# Editing a minibinder against xyloglucan-specific endo-beta-1,4-glucanase A

The target was xyloglucan-specific endo-beta-1,4-glucanase A from Emericella nidulans.

Target sequence: ATITRRADFCGQWDTATAGNFIVYNNLWGQDNADSGSQCTGVDSANGNSVSWHTTWSWSGGSSSVKSYANAAYQFTATQLSSLSSIPSTWEWQYSTTDVVANVAYDLFTSSSIGGDSEYEIMIWLAALGGAGPISSTGSSIATVTLGGVTWNLYSGPNGSMQVYSFVASSTTESFSADLMDFINYLVENQGLSNSQYLTHVQAGTEPFTGSDATLTVSSYSVSVS

Starting binder: LDFLALYFSYANRPGLTEEQRRTLSEFLDRFERIQRDFEEAGGGEEARETFNHRLRILMQNMRDFMDRLNRRYR

In silico complex, binder last:
């Protein structure tokens, strides 16, 4: 056990700083629920590695996300053409799979540092209970193998943002890859401009519905260079 | 002030629901509290660092809220 164990935080916008991460409760969609709650906590942190957890219950609004509890890596926004690699490892477990939720990276880019996000790149390690990504057609637009995993790629809008979601063909609880491979695929094959700036790298869970569910992230590491 | 410029750029967007406007106004209320806390702290490097940290997080929460509005899956 570490002496840095902290109390969980349950407020809609509560956070905790952990190494080079800010861990967010981020209950941005809680008004979509009939009822529910969520509390998040940091278990340990060391530089570019963090362990953390989130426990939630959400009822109602079955097609709507209630939150995105996540670990957000703190880095200086960097143009994609200048990036060399984004090595990452993620070990996680849900206490139950009788939920509707994902476990996903969420990356954002913009043509202007500080401007509105223009692209969102999601990498779903799990799609539990029939959770599905934003999709213009309802069908994947490609199947690709990256990081030793087969992904179904989806594309669709979120407001003015273009969203690309790589959804693992099977639940992946232990993952290690260079996330730049996903970005490079989109640059080469889907028209993402490498003049965009990578502004955010987040890893967490989007719950739709479920009761007394805990995501435990035993290890998450990432760096951007 | 970078916060106020960002806030008004979001508050002036069309199509916000009343609940979304309420949430957005709560960010302004939090900004005012952060300002008051800074003024009451009496200055110094530690107070400025706390202010900057709280402000960065507030602005990220506001941006994240706006980026995720209207998100619908399947």
């Amino acid at each position: 056990a570490t002496i840095t164990r902290r109390a969980d935080f349950c407020g809609q916008w509560d956070t905790a700083t952990a190494g080079n991460f800010i861990v967010y409760n981020n209950l941005w969609g809680q008004d979509n629920a009939d009822s529910g709650s969520q509390c998040t906590g940091v278990d340990s942190a060391n530089g570019n590695s963090v362990s953390w957890h989130t426990t939630w219950s959400w009822s109602g609004g079955s097609s709507s996300v209630k939150s995105y509890a996540n670990a957000a890596y703190q880095f200086t926004a960097t143009q994609l053409s200048s990036l060399s690699s984004i090595p990452s490892t993620w070990e996680w477990q849900y206490s139950t799979t009788d939920v509707v939720a994902n476990v996903a990276y969420d990356l954002f880019t913009s043509s202007s540092i500080g401007g509105d996000s223009e692209y969102e790149i999601m990498i779903w390690l799990a799609a539990l209970g029939g959770a599905g990504p934003i999709s213009s057609t309802g069908s994947s637009i490609a199947t690709v193998t990256l990081g030793g995993v087969t992904w179904n790629l989806y594309s669709g809008p979120n407001g003015s943002m273009q969203v690309y979601s790589f959804v693992a063909s099977s639940t992946t609880e232990s993952f290690s890859a260079d996330l730049m491979d996903f970005i490079n695929y989109l640059v080469e094959n889907q028209g993402l401009s490498n003049s965009q700036y990578l502004t955010h790298v987040q890893a967490g869970t989007e719950p739709f519905t479920g009761s007394d569910a805990t995501l435990t992230v035993s290890s998450y590491s990432v760096s951007v260079s | 002030l970078d916060f106020l410029a960002l806030y008004f750029s979001y508050a002036n967007r069309p199509g916000l629901t009343e609940e979304q406007r309420r949430t957005l106004s709560e960010f302004l209320d939090r900004f005012e509290r952060i300002q008051r806390d800074f003024e009451e702290a009496g200055g110094g490097e530690e107070a400025r660092e706390t202010f900057n940290h709280r402000l960065r997080i507030l602005m990220q929460n506001m941006r994240d809220f706006m980026d995720r509005l209207n998100r619908r899956y399947r």

Every gain, loss and neutral result below, like every structure, was computed rather than measured.

## Round 1: L69T

Binder L69, in helix 3, had no consistent target contact. With threonine there, the design ranked lower than the start. T69 only grazed target W28, and binder D64 lost its hydrogen bond to target N26. Threonine's poorer fit to helices may have unsettled this stretch.

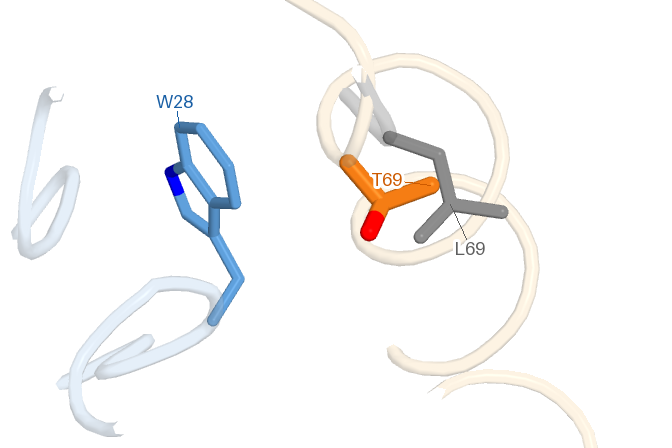
L69T near target W28, with the old side chain gray, the new one orange and target residues blue. Each close-up shows one of several predicted models, with close polar atoms joined by dashes; the discussion ignores those that don't recur across predictions.

## Round 2: F27W/D67I/R74M

Binder F27 rested against target W13, D67 hydrogen-bonded to target S117 and N158, and R74 touched target G130 and G132. The modelled interface deteriorated sharply, and the binder could not be placed reliably. Isoleucine cannot keep a side-chain bond to S117, which may have contributed.

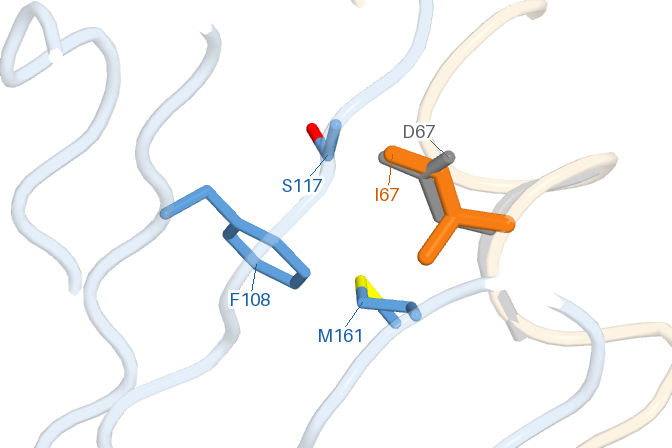
D67I with target F108, S117 and M161.

## Round 3: N61Y/R63F/R71Y

Binder N61 lay against target W13 and Y24, R63 brushed target H200, and R71 formed salt bridges with target E120 and E206. These edits were predicted to weaken binding. The binder sat differently: F63 now met target W13 and Y24, Y61 moved to target G114, G115 and H200, and Y71 had no lasting partner. Losing the salt bridges may have allowed the shift.

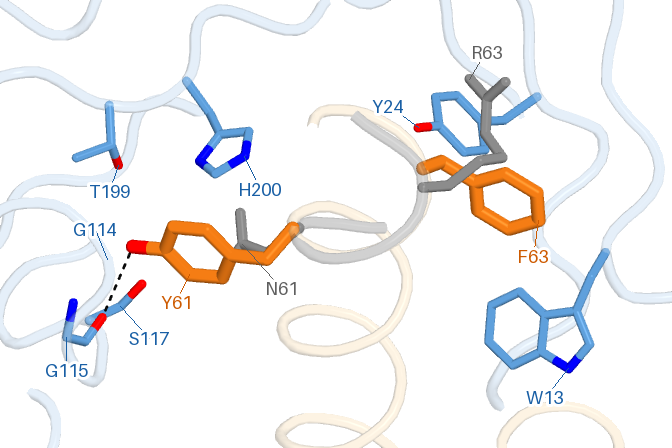
N61Y and R63F with target W13, Y24, G115 and H200, the old binder overlaid on the new pose.

## Round 4: R13Y/D64L/D67L

Binder R13, in a loop, paired with target D116, while D64 and D67 hydrogen-bonded to target N26 and S117, respectively. The variant ranked far lower, so the start remained the best design so far. No dependable pose emerged, perhaps because several polar links were removed together.

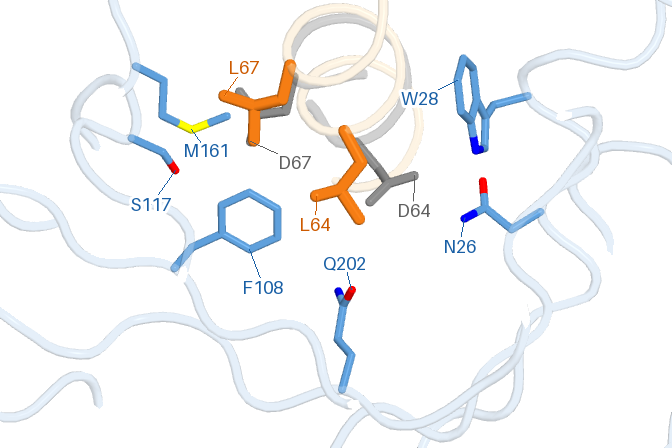
D64L and D67L with target N26, W28, F108 and S117.

## Round 5: T50E/R63K/R74Q

In helix 3, binder T50 had no regular partner and R63 skimmed target H200. The terminal R74 bonded to the backbone of target G130. The modelled interface improved greatly, and all three edits were kept.

K63 settled against target H200, while binder Q74 bonded to the backbone of target S135 and touched G138. Binder D67 also gained contact with target M161. Since E50 stayed out of contact, the shorter side chains at 63 and 74 seemed the likelier contributors.

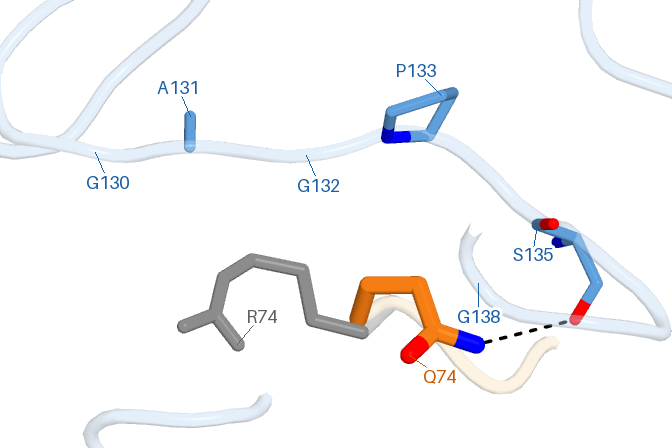
R74Q with target G130, G132, S135 and G138.

## Round 6: N61M/R68M/Q74Y

Binder N61 and Q74 bonded to the target backbone at W13 and S135. R68, in helix 3, lay against target W28 and Y68, bridged to D106 and E206, and bonded to Q202. The combination was predicted to be very harmful.

M61 kept its packing without the hydrogen bond, M68 had only nonpolar contacts with target W28 and F108, and Y74 met target G132, I134 and S135. Withdrawing a positive charge from an acidic site was a plausible cause.

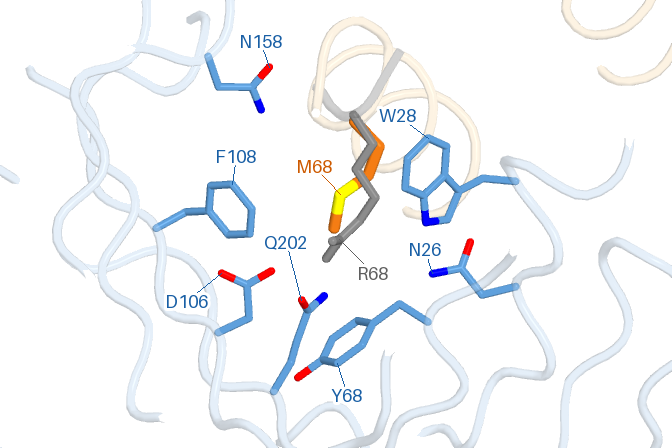
R68M with target W28, Y68, D106 and F108.

## Round 7: E19Y/N70E/R71S/R72K

Binder E19, in helix 2, sat near the like-charged target D31. In the tail, N70 brushed target N158, R71 bridged to target E120 and E206, and R72 grazed target I134. This set ranked far below the best design so far.

Y19 found target Q12, W28 and D31, S71 bonded to target N158, and K72 reached target W28 and N32, while E70 remained peripheral. The new contacts apparently could not replace R71's salt bridges.

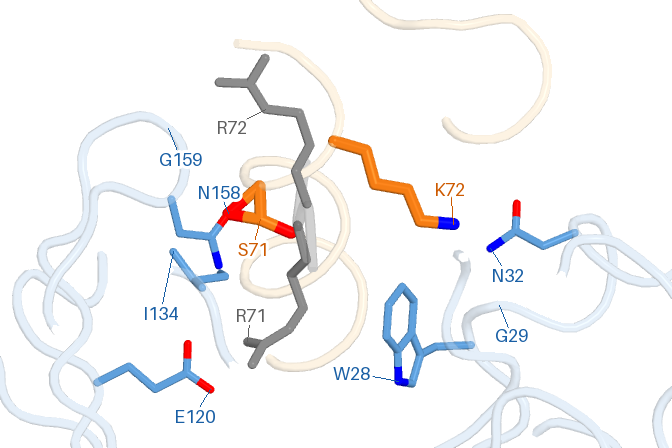
R71S and R72K with target W28, N32, E120 and N158.

## Round 8: K63R

Binder K63 leaned on target H200. Restoring arginine was predicted to weaken binding. R63 only skimmed target G114 and H200, and binder D67 lost target M161. This isolated one edit from round 5 and suggested that lysine's closer fit explained some of that gain.

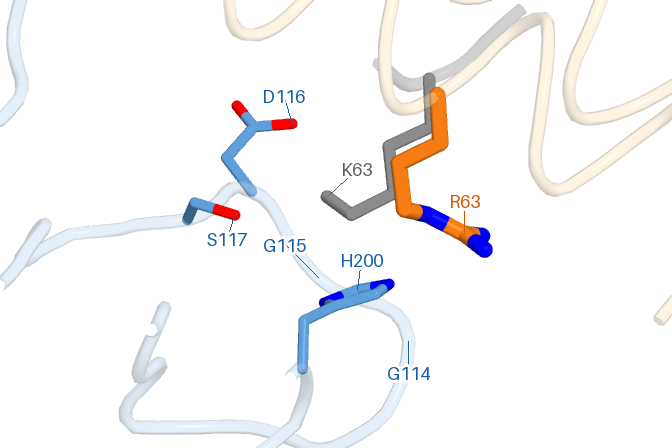
K63R with target G114, S117 and H200.

## Round 9: R30V/K63N/Y73V/Q74T

Binder R30 grazed target W13, K63 met target H200, and Q74 held target S135. Y73 nestled among target V65, P133, I134 and F208 and bonded to E206. The modelled interface deteriorated badly.

V30 and N63 made no stable contacts, V73 reached only target S63 and F208, and T74 moved to target G132. Valine was probably too small for the tyrosine's pocket, though losing K63 may also have mattered.

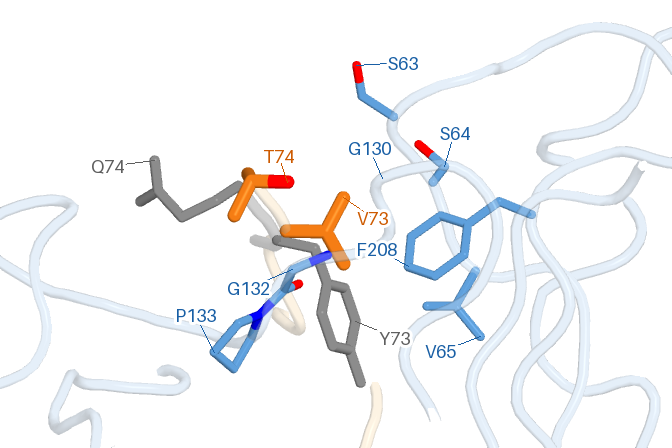
Y73V and Q74T with target S63, V65, G132 and F208.

## Round 10: R21K/D67N/Q74R

Binder R21 had no steady partner, D67 touched target S117, N158 and M161, and Q74 lay against target S135 and G138. The design ranked lower.

K21 stayed uninvolved and N67 kept the hydrogen bonds. R74 spread onto target P133 and Y154, but binder Y73 lost target V65, I134 and its bond to E206. The larger terminal residue may have gained contacts at its neighbor's expense.

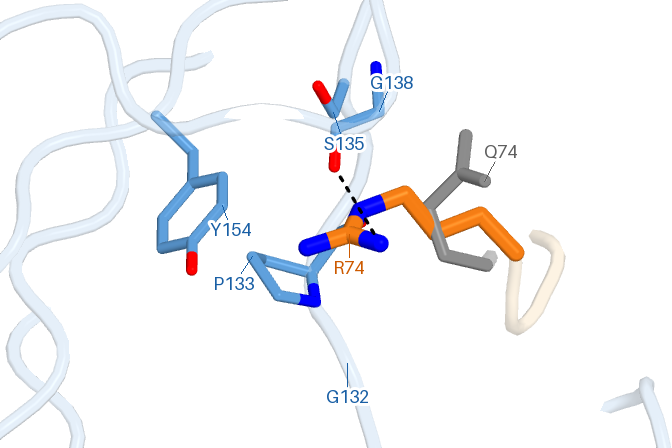
Q74R with target P133, S135, G138 and Y154.

## Round 11: E26N/D64L/R68W

Binder E26 brushed target Q12, D64 bonded to target N26, and R68 paired with target D106 and E206. These edits were predicted to weaken binding severely. With no trustworthy pose, contacts could not explain why, but a bulky, neutral tryptophan seemed ill suited to the acidic site.

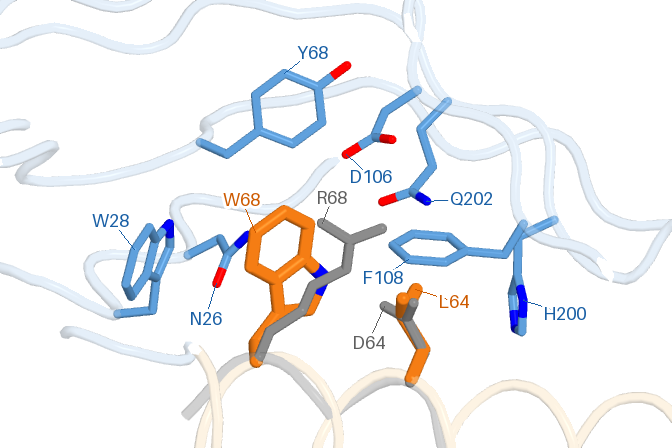
R68W and D64L with target N26, W28 and D106, the old binder overlaid on the new pose.

## Round 12: N61Q

Binder N61, in helix 3, bonded to the backbone of target W13 and lay against W13 and Y24. Glutamine was predicted to be helpful and joined the best design so far.

Q61 preserved those contacts, while binder Q60 gained packing against target H200, and D67 against target F108. The extra methylene may have let the helix seat better while keeping the amide's bond.

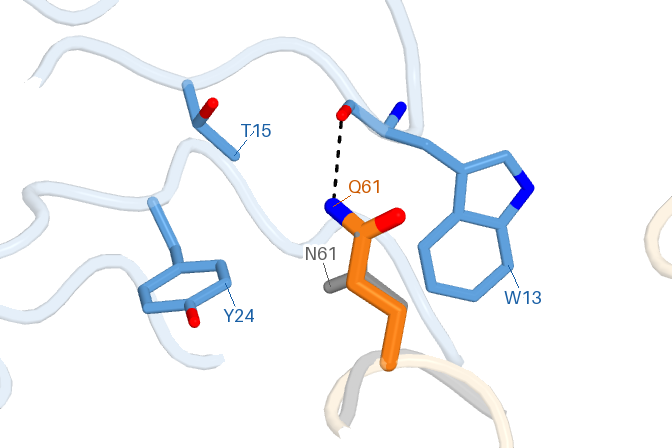
N61Q with target W13, T15 and Y24.

## Round 13: R56Y/Q60L/R68L

Binder R56 had no persistent contact, Q60 bonded to target H200, and R68 bridged to target D106 and E206. The variant ranked much lower, and its placement was uncertain. As in rounds 6 and 11, losing the charge at 68 was a likely factor, though each time other edits came with it.

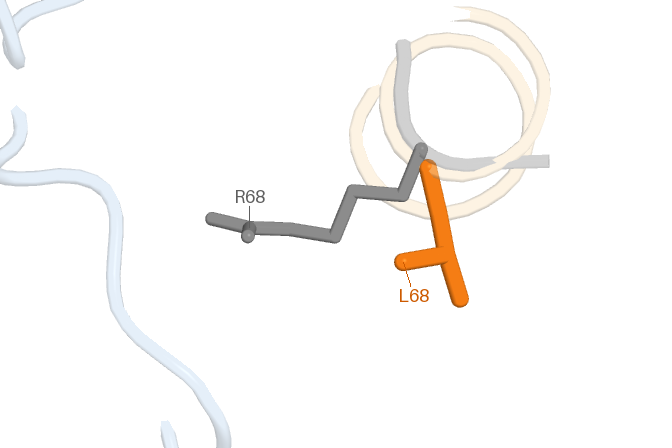
R68L, with the old binder overlaid on the new pose.

## Round 14: R30M/Q60E/L69K/R72I

Binder R30 now rested on target W13 and Q60 bonded to target H200, while L69 and R72 lightly touched target W28 and I134, respectively. Together the edits were predicted to strengthen binding, and all four were carried forward.

Each new residue kept the same partner, although E60 held H200 by its hydrogen bond alone. Binder R56 gained a bond to target Q74, but Q61 and F65 lost packing against target W13, and R68 lost its bridge to target E206. The contacts did not clearly explain the gain.

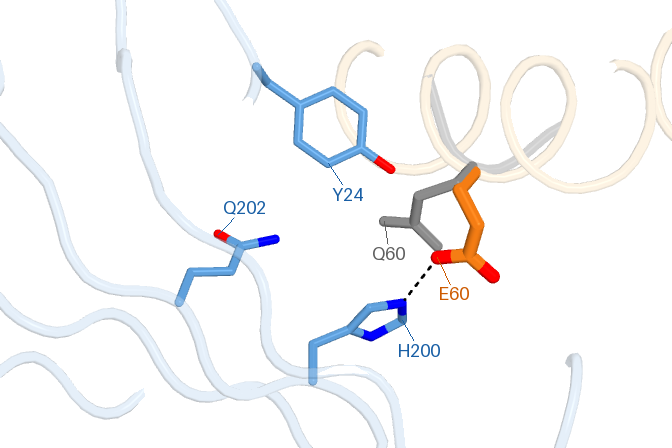
Q60E with target Y24, H200 and Q202.

## Round 15: E19S

Binder E19 still sat near the negative charge of target D31. Serine ranked about the same and was not adopted. S19 hydrogen-bonded to D31, but binder R56 and K63 lost bonds to target Q74 and S117. Either the effects offset each other or the repulsion mattered little.

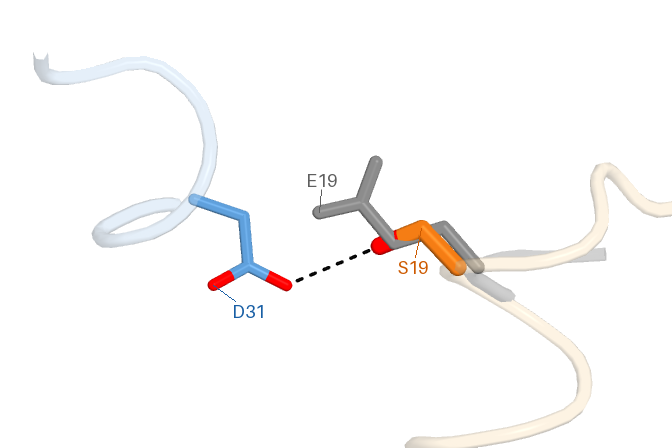
E19S with target D31.

## Round 16: R68K

Binder R68 touched target W28 and Y68, bridged to D106 and bonded to Q202. Lysine was predicted to be harmless but no better, so arginine stayed. K68 retained all those partners except Y68, suggesting that a long, positive side chain mattered more than arginine's particular shape.

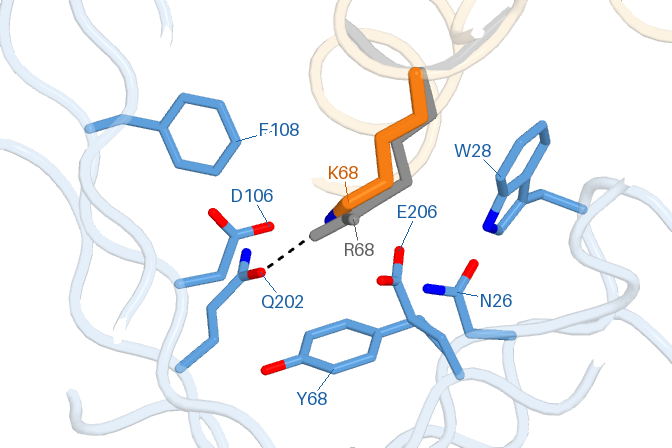
R68K with target W28, Y68, D106 and Q202.

## The final design: R30M/T50E/Q60E/N61Q/R63K/L69K/R72I/R74Q

The best design overall came from round 14. It ranked far higher than the start, with a confidently predicted interface.

Final binder: LDFLALYFSYANRPGLTEEQRRTLSEFLDMFERIQRDFEEAGGGEEAREEFNHRLRILMEQMKDFMDRKNRIYQ

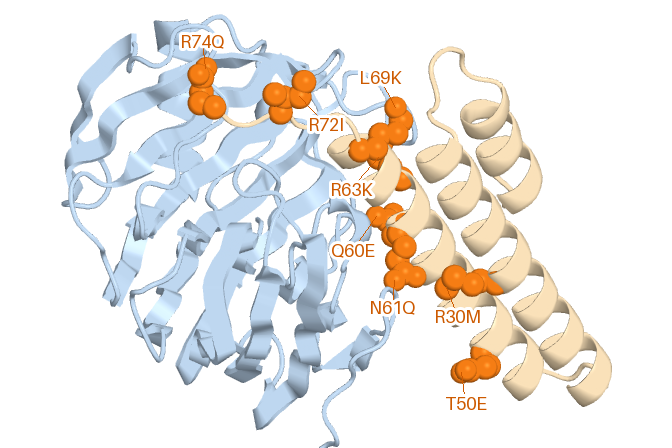
The final complex, with the target pale blue, the binder pale orange and side chains changed from the start as orange spheres.

## What this target wants from a binder

The predictions favored an interface carried by helix 3 and the tail, with helix 2 covering target W13. They favored positive charges facing target D106, E120 and E206: arginine or lysine at binder position 68, and arginine at 71. The higher-ranked designs also kept binder D64 and D67 as hydrogen-bond partners, Y73 in its largely hydrophobic pocket, and Q74 beside target S135. Most of that evidence came from grouped edits. Single edits supported lysine over arginine at 63, against target H200, and glutamine over asparagine at 61, beside target W13 and Y24.

The predictions disfavored threonine at 69, along with combinations that neutralized 68 or 71, made 64 or 67 hydrophobic, or shrank Y73. New contacts elsewhere did not rescue designs that gave up those central interactions.